Biochemist: How does a small helical protein grip loops where greasy tryptophans sit among charged side chains and exposed backbone? That is the problem at this site on bacterial dihydroneopterin aldolase.

The target sequence is MKIFFEGLELETIIGLWDWERKEKRIILCDCIVEFDYQKSDAIEDTINYADLATSFRKIAQDQSYYLLERLLEDLKTFMHENIPQLLAYQIKLTKIDVLEHAKCCGVEDTWSKSNKHSI

The starting minibinder is SNNMSLDELMEFFRRLAAKGEEGREEAEAVLIRTAEKLLELAAAAESEAEKRELKRKLQQATNQALSVELDAAAVERLQSIFNRVFDKLTQ

The predicted pose of the binder on its target:
């Protein structure tokens, strides 16, 4: 089974410059997660996209970062540690209004168990 | 020169930075001029729309500063100017 959300707003401090450290900014997160759902209708035996989204927002809100890659690693670590029967994910973090001739920029990573790719 | 718009200064930086090491010293000087222009505009900004646009430009200038090697004195000067820009935009 795959669950996903797109355009999740994460509030966190990102950047190396002093002024960037003075307030939180919005980072956009897109995430797709594949996990083994085969045998349970119990809500306790699965993760839903609302719980994952809430957890991601809390991680970002409770931390500060110099590099966007470090925020990405924290979110990846959370999924590895907290999603039972995780098979794969794709996650992207996006900054807007950073580059002069681009709408956005960011970082993206994928992972799959046993070399299975998920999208 | 001193009458260059913010967008003209930022374009000039991109052309100088594209020269690599050959353009580095002049790109650094243009970036300081960009930061000074930002401060001038931030001090004059009155509407929230103007302030949001200038904050976007501050982020873009900050990213330009990351794209070129800067002398320590230039980094210190840019830190001071960028902080003042941010302070004006959030008052």
């Amino acid at each position: 089974m795959k669950i996903f959300f797109e355009g999740l707003e994460l509030e966190t401090i990102i950047g190396l410059w002093d002024w960037e450290r003075k307030e939180k900014r919005i980072i956009l997160c897109d995430c797709i997660v594949e996990f083994d759902y085969q045998k349970s209708d119990a809500i306790e035996d699965t993760i839903n996209y609302a719980d994952l989204a809430t957890s991601f927002r809390k991680i970002a809100q409770d931390q500060s970062y110099y590099l966007l890659e470090r925020l990405l690693e924290d979110l990846k670590t959370f999924m590895h540690e907290n999603i039972p029967q995780l098979l794969a994910y794709q996650i992207k973090l996006t900054k807007i209004d950073v580059l002069e001739h681009a709408k956005c920029c960011g970082v993206e990573d994928t992972w799959s168990k046993s070399n299975k790719h998920s999208i | 020169s001193n009458n260059m718009s913010l967008d003209e200064l930022m374009e000039f930086f991109r052309r100088l930075a594209a020269k690599g090491e050959e353009g580095r010293e002049e790109a650094e000087a243009v970036l300081i001029r960009t930061a000074e222009k930002l401060l001038e505009l931030a001090a004059a900004a009155e509407s929230e729309a103007e302030k949001r646009e200038l904050k976007r430009k501050l982020q873009q200038a900050t990213n330009q500063a990351l794209s070129v090697e800067l002398d320590a004195a230039a980094v210190e000067r840019l830190q001071s100017i960028f902080n003042r820009v941010f302070d004006k935009l959030t008052q």

Structural biologist: Structures and rankings here all come from computation, not from measured affinities. The site spans target residues 16 to 25, including W17 and W19, and 97 to 101. All other positions we discuss are the binder's, mostly on helices 3 and 4. Each variant is compared with the template, the best design so far.

Biochemist: Take Q79I with F86H. Q79 packs on target W17 and D18 and hydrogen-bonds to the D18 backbone, while F86 lies against W19, K22 and E23.

Structural biologist: The variant ranks far lower. H86 trades packing on E23 for a hydrogen bond, and I79 still packs but cannot bond to the backbone. Either that lost bond or the smaller ring could be responsible.

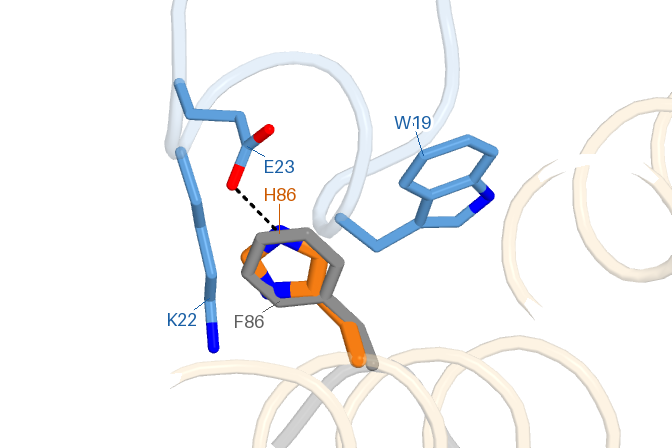
F86H beside target W19, K22 and E23, with the old side chain gray, the new one orange and target residues blue. Only one of the repeated predictions is pictured each time, with dashes for its possible hydrogen bonds; the discussion ignores those that don't recur across predictions.

Biochemist: What about L58V and F86V? Both original residues touch target W19.

Structural biologist: By the model, binding is much less likely. No reliable pose emerges, perhaps because valines are too short to cover the indole.

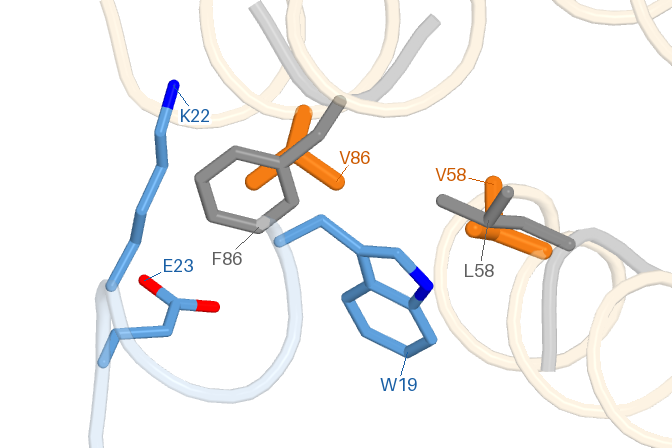
F86V and L58V near target W19, K22 and E23.

Biochemist: And L58A with Q64N, changing that same leucine and a hydrogen-bond partner of target E100?

Structural biologist: It ranks far lower, again without a dependable pose. Shortening L58 is common to both variants, which suggests that W19 needs its reach.

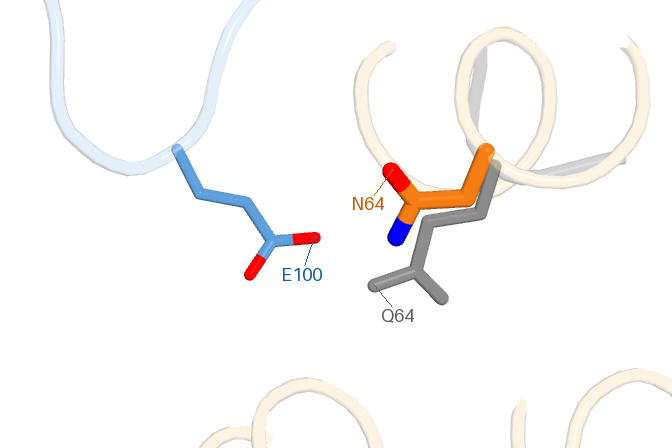
Q64N, laid onto the template's pose, near target E100.

Biochemist: Consider K55I, Q59Y and F82L. K55 pairs with target E23, Q59 packs on W19 and V98 and bonds to E20 and R25, and F82 touches both tryptophans.

Structural biologist: The modelled interface deteriorates. Y59 packs on W19 and R25 without those bonds, L82 still meets both indoles, and I55 loses the salt bridge. The costs cannot be separated.

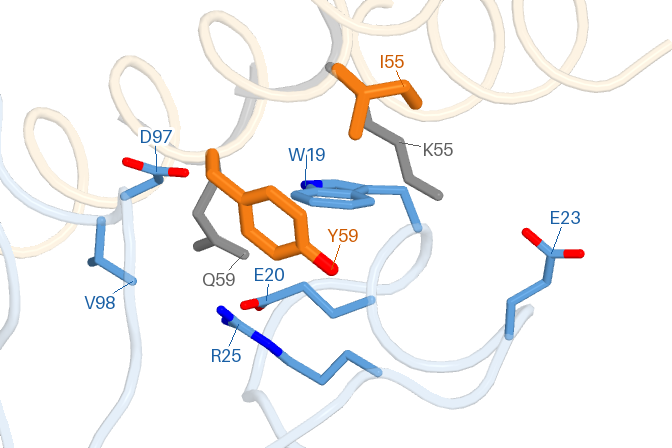
Q59Y and K55I with target W19, E23, R25 and V98.

Biochemist: E11Y, V75S and N83Q? E11 has no steady partner, V75 touches target W17, and N83 bonds to the W19 backbone.

Structural biologist: A much weaker binder is expected, and the model cannot place it confidently. Serine offers less greasy surface and glutamine may overshoot the backbone, but both are guesses.

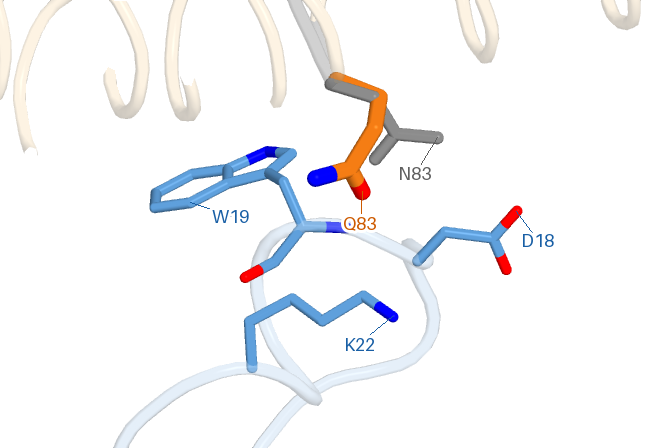
N83Q near target D18, W19 and K22.

Biochemist: Suppose N83H comes with A65F, where the alanine touches target W17.

Structural biologist: That is predicted to be strongly deleterious, with no trustworthy pose. Phenylalanine may crowd a space that fits a methyl group, though histidine could also be at fault.

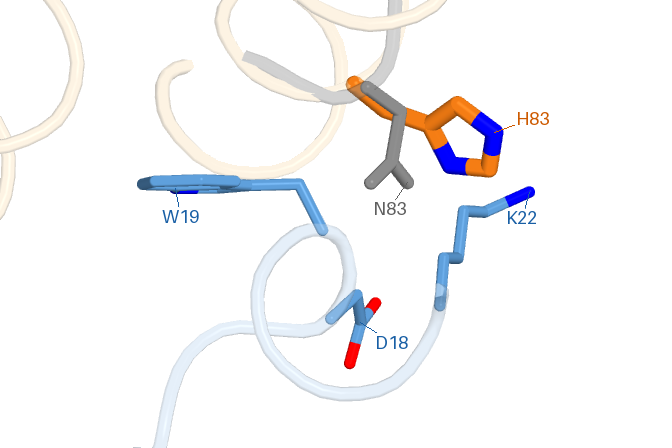
N83H near target D18, W19 and K22.

Biochemist: How about N63T, Q79N and F86Y? N63 rests on target V98, Q79 bonds to the D18 backbone, and F86 covers W19, K22 and E23.

Structural biologist: The modelled interface improves, and this becomes the template. T63 bonds to the V98 backbone, N79 adds a bond to D18 itself, and Y86 keeps the ring's packing while bonding to E23. Together these plausibly outweigh losing Q59's bond to E20 and T62's packing on W19.

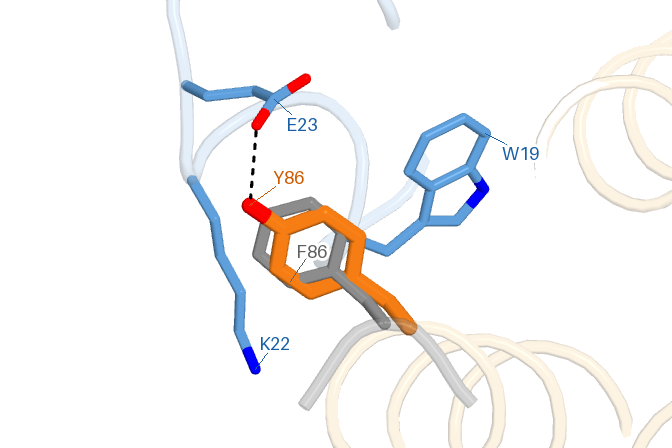
F86Y with target W19, K22 and E23.

Biochemist: Now R14K, R56K and Q59P. R14 packs and bonds at target E100 and H101, R56 pairs with D97, and Q59 reaches W19, V98 and R25.

Structural biologist: This ranks lower. K14 keeps the polar links but not the packing, K56 only grazes D97, and the K55 salt bridge goes. P59 cannot bond to R25 and may distort helix 3.

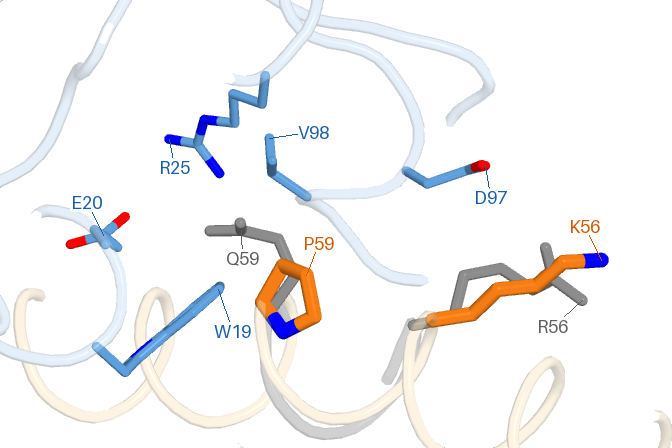
Q59P and R56K with target W19, R25, D97 and V98.

Biochemist: What of Q59T, L66I and V75I? Besides that glutamine, these alter L66, which skims target L16 and W17, and V75, which touches W17.

Structural biologist: The set is predicted to be neutral, so the template stays. Both isoleucines pack on W17, while T59 keeps only V98. The bond to R25 looks dispensable, unless the new packing compensates.

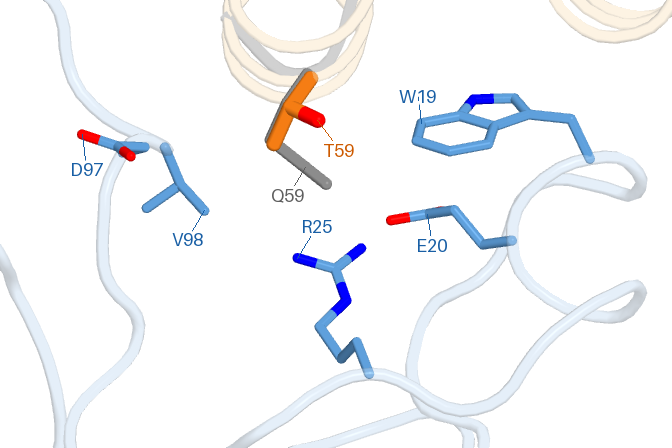
Q59T with target W19, R25 and V98.

Biochemist: L38M, V75L and N83D? L38 has no steady contact, V75 meets target W17, and N83 packs on D18 and W19 while bonding to the latter's backbone.

Structural biologist: The ranking is essentially unchanged, and none is kept. L75 still meets W17. D83 swaps the backbone bond for a salt bridge with K22, possibly an even trade.

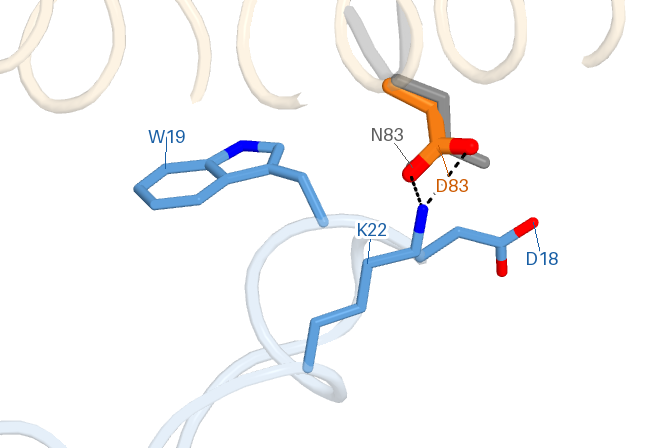
N83D near target D18, W19 and K22.

Biochemist: Take M10I, L78Y and D87G. M10 rests on target E100, L78 on W17, and D87 pairs with K22.

Structural biologist: Binding becomes far less likely, by the model, and the pose is uncertain. Tyrosine might crowd W17, while glycine removes a charge and may loosen helix 4.

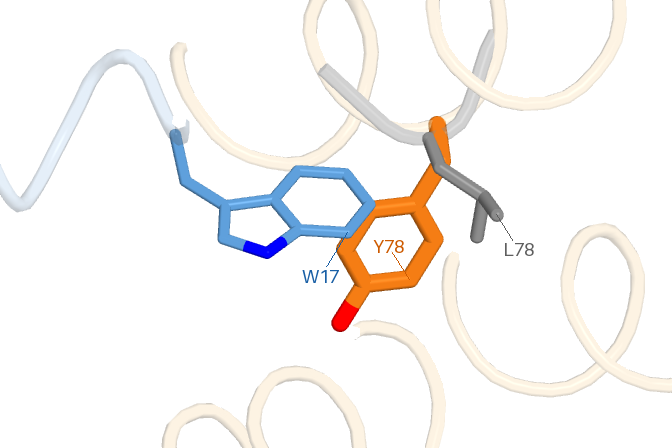
L78Y beside target W17.

Biochemist: And K55I, T63I and Q64E? The originals engage target E23, the V98 backbone and E100, respectively.

Structural biologist: The modelled interface deteriorates sharply. I55 and E64 lose contact, and I63 packs on V98 without a hydrogen bond. Binder D7 also ends up near E100, and a new K57 salt bridge there evidently cannot compensate. Adding acid beside an acidic loop probably contributes.

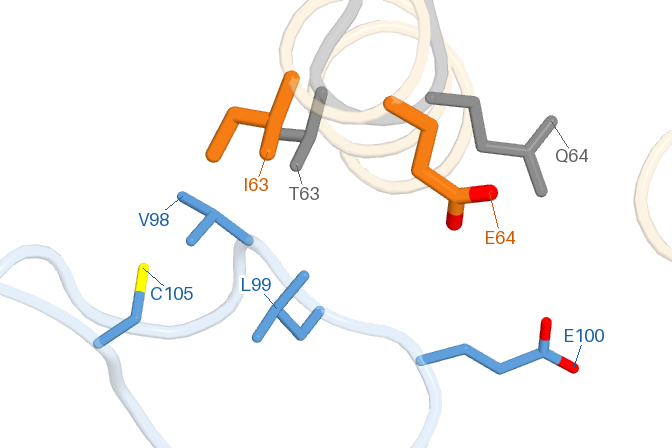
T63I and Q64E near target V98, L99 and E100.

Biochemist: What happens with N79K, F82I and Y86L? N79 bonds to target D18, F82 spans both tryptophans, and Y86 covers W19 and bonds to E23.

Structural biologist: They rank far lower and yield no convincing pose. Helix 4 loses aromatic surface and hydrogen-bonding groups together, which may be too much.

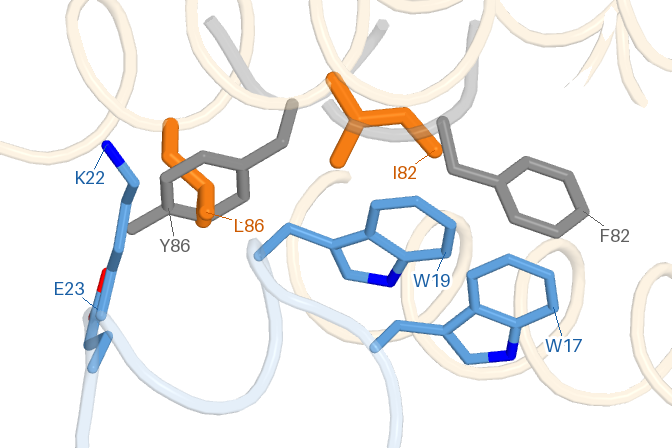
Y86L and F82I with target W17, W19, K22 and E23.

Biochemist: Consider Q59Y with T62S. Q59 touches target W19 and V98 and bonds to R25; T62 packs on W17 and bonds to W19.

Structural biologist: This is expected to be a stronger binder and becomes the template. Y59 packs on W19, R25 and V98. S62 keeps threonine's contacts and adds a backbone hydrogen bond with W17, while L66 settles against L16 and W17. Dropping a methyl may allow a closer fit. Q59Y's earlier poor showing may therefore reflect its companions.

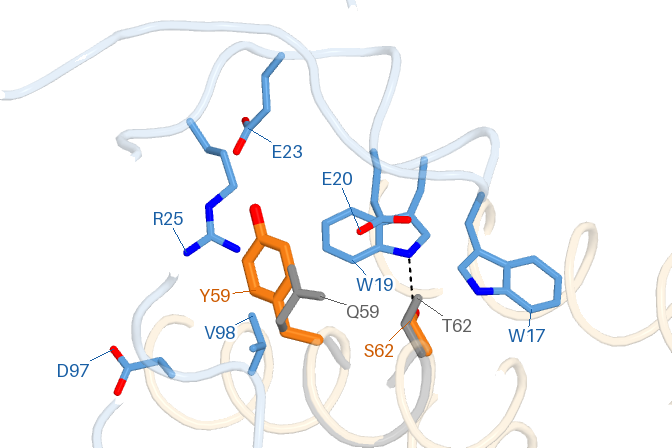
Q59Y and T62S with target W17, W19, R25 and V98.

Biochemist: Then Y59V, Q60H and Q64N? Y59 has the packing you describe, Q60 lies along target V98, L99 and E100, and Q64 bonds to E100.

Structural biologist: The variant ranks higher, and all three carry forward. V59 keeps W19 and V98, and N64 hardly reaches E100. H60 bonds to both the side chain and backbone of D97 and packs on V98 and E100, making it the likeliest source of the gain. Tolerance of Q64N here also points back to L58A in their earlier pairing.

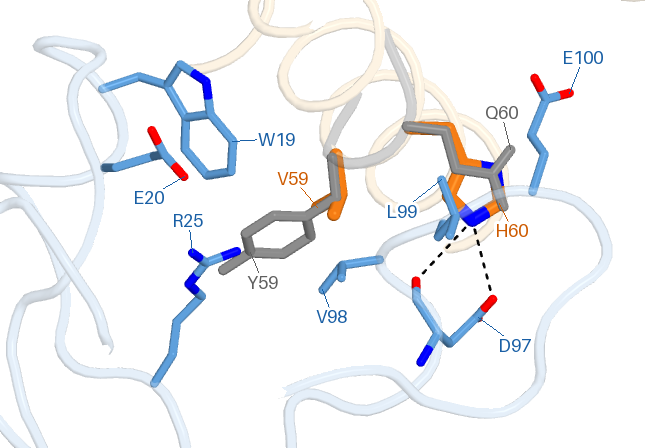
Y59V and Q60H with target W19, D97, V98 and E100.

Biochemist: What about H60Q with N83D, changing the partners of target D97 and the W19 backbone?

Structural biologist: The pair is predicted to be deleterious. D83 again finds K22, but Q60 only packs on E100, and T63 loses its bond to V98. Since N83D appeared in a neutral variant, I suspect H60Q.

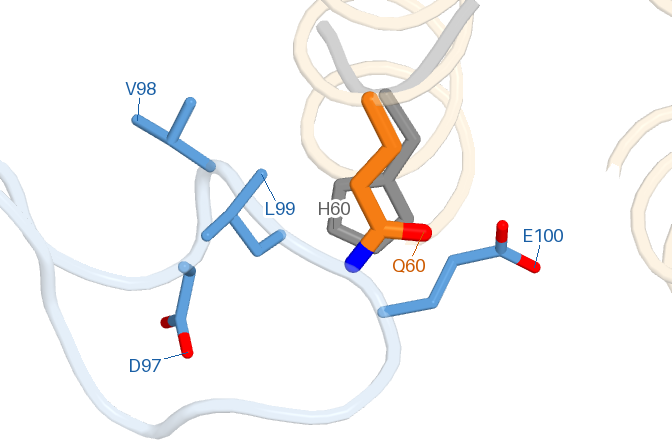
H60Q beside target D97, V98, L99 and E100.

Biochemist: And H60Q with S5T and Y86F? S5 has no steady contact, H60 holds target D97, and Y86 bonds to E23.

Structural biologist: A weaker binder is expected. T5 stays out of contact, and F86 packs but lacks the bonding hydroxyl. The bonds from 60 and 63 vanish again, suggesting that histidine helps seat this stretch of helix.

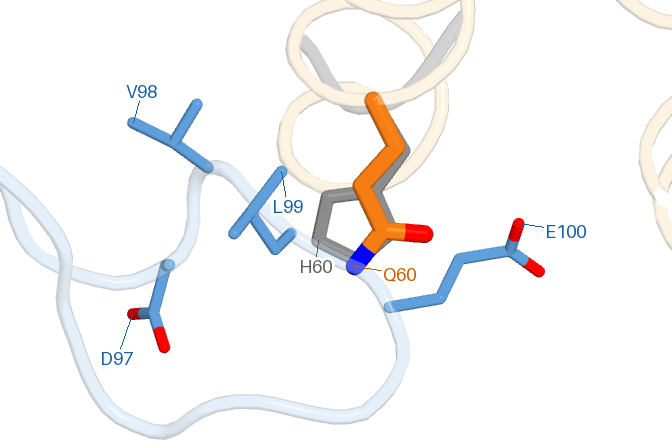
H60Q with target D97, V98, L99 and E100.

Biochemist: How do N64L, L66M and D87P fare? N64 brushes target E100, L66 packs on L16 and W17, and D87 pairs with K22.

Structural biologist: They rank lower. M66 preserves the packing, but L64 and P87 have no steady partners, and M10 leaves E100. The lost K22 salt bridge or proline's strain on the helix could explain it.

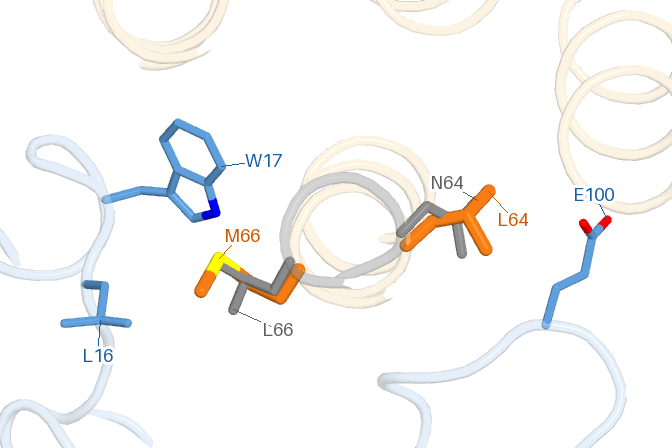
L66M and N64L with target L16, W17 and E100.

Biochemist: K55I, S62D and F82M? K55 pairs with target E23, while S62 and F82 both contact W17 and W19.

Structural biologist: The model makes binding much less likely and settles on no clear pose. Burying a carboxylate against the indoles is probably costly, although the other mutations remove a salt bridge and a ring.

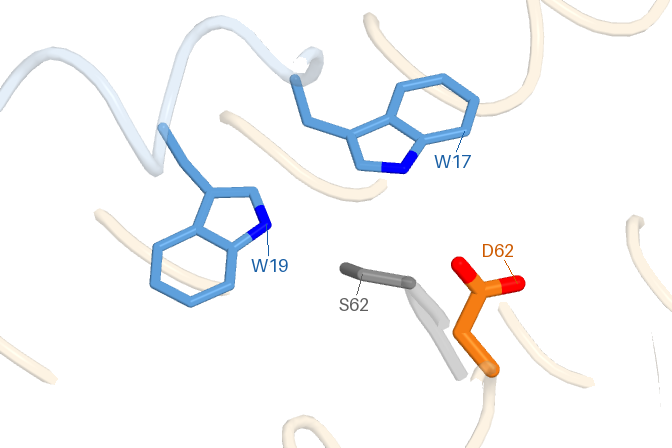
S62D, laid onto the template's pose, near target W17 and W19.

Biochemist: Which design is best overall?

Structural biologist: The one carrying Q59V, Q60H, T62S, N63T, Q64N, Q79N and F86Y. It ranks far higher than the start, with a confidently predicted interface.

Its sequence is SNNMSLDELMEFFRRLAAKGEEGREEAEAVLIRTAEKLLELAAAAESEAEKRELKRKLVHASTNALSVELDAAAVERLNSIFNRVYDKLTQ

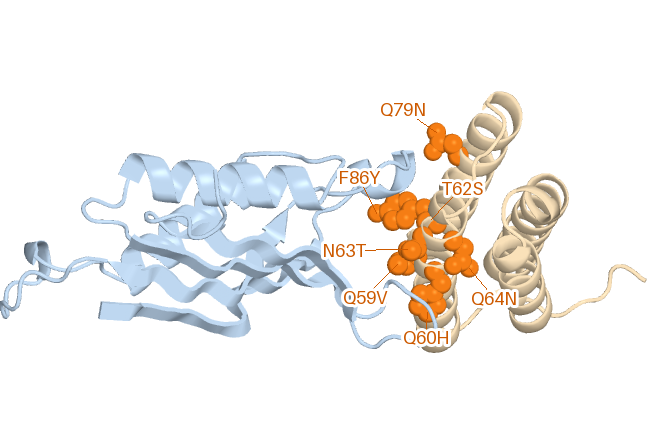
The whole final complex, with the target pale blue, the binder pale orange and side chains that differ from the start as orange spheres.

Biochemist: So what does this target want from a binder?

Structural biologist: The predictions favor a hydrophobic cradle for target W17 and W19, built from binder L58, A65, L66, L78 and F82, with a small hydroxyl at 62 and tyrosine at 86. Position 59 accepts varied side chains. Around the cradle, they favor compact hydrogen-bonding residues: H60 for D97, T63 for the V98 backbone, N79 for D18 and N83 for the W19 backbone. Complementary charges line the rim, with R14, K55 and R56 facing E100, E23 and D97, and D87 facing K22.

They disfavor shortening 58, enlarging 65 or 78, removing the rings at 82 and 86, placing acids at 62 or 64, putting proline in the contact helices and giving up the rim's salt bridges. Because the mutations come in groups, each individual preference remains an inference.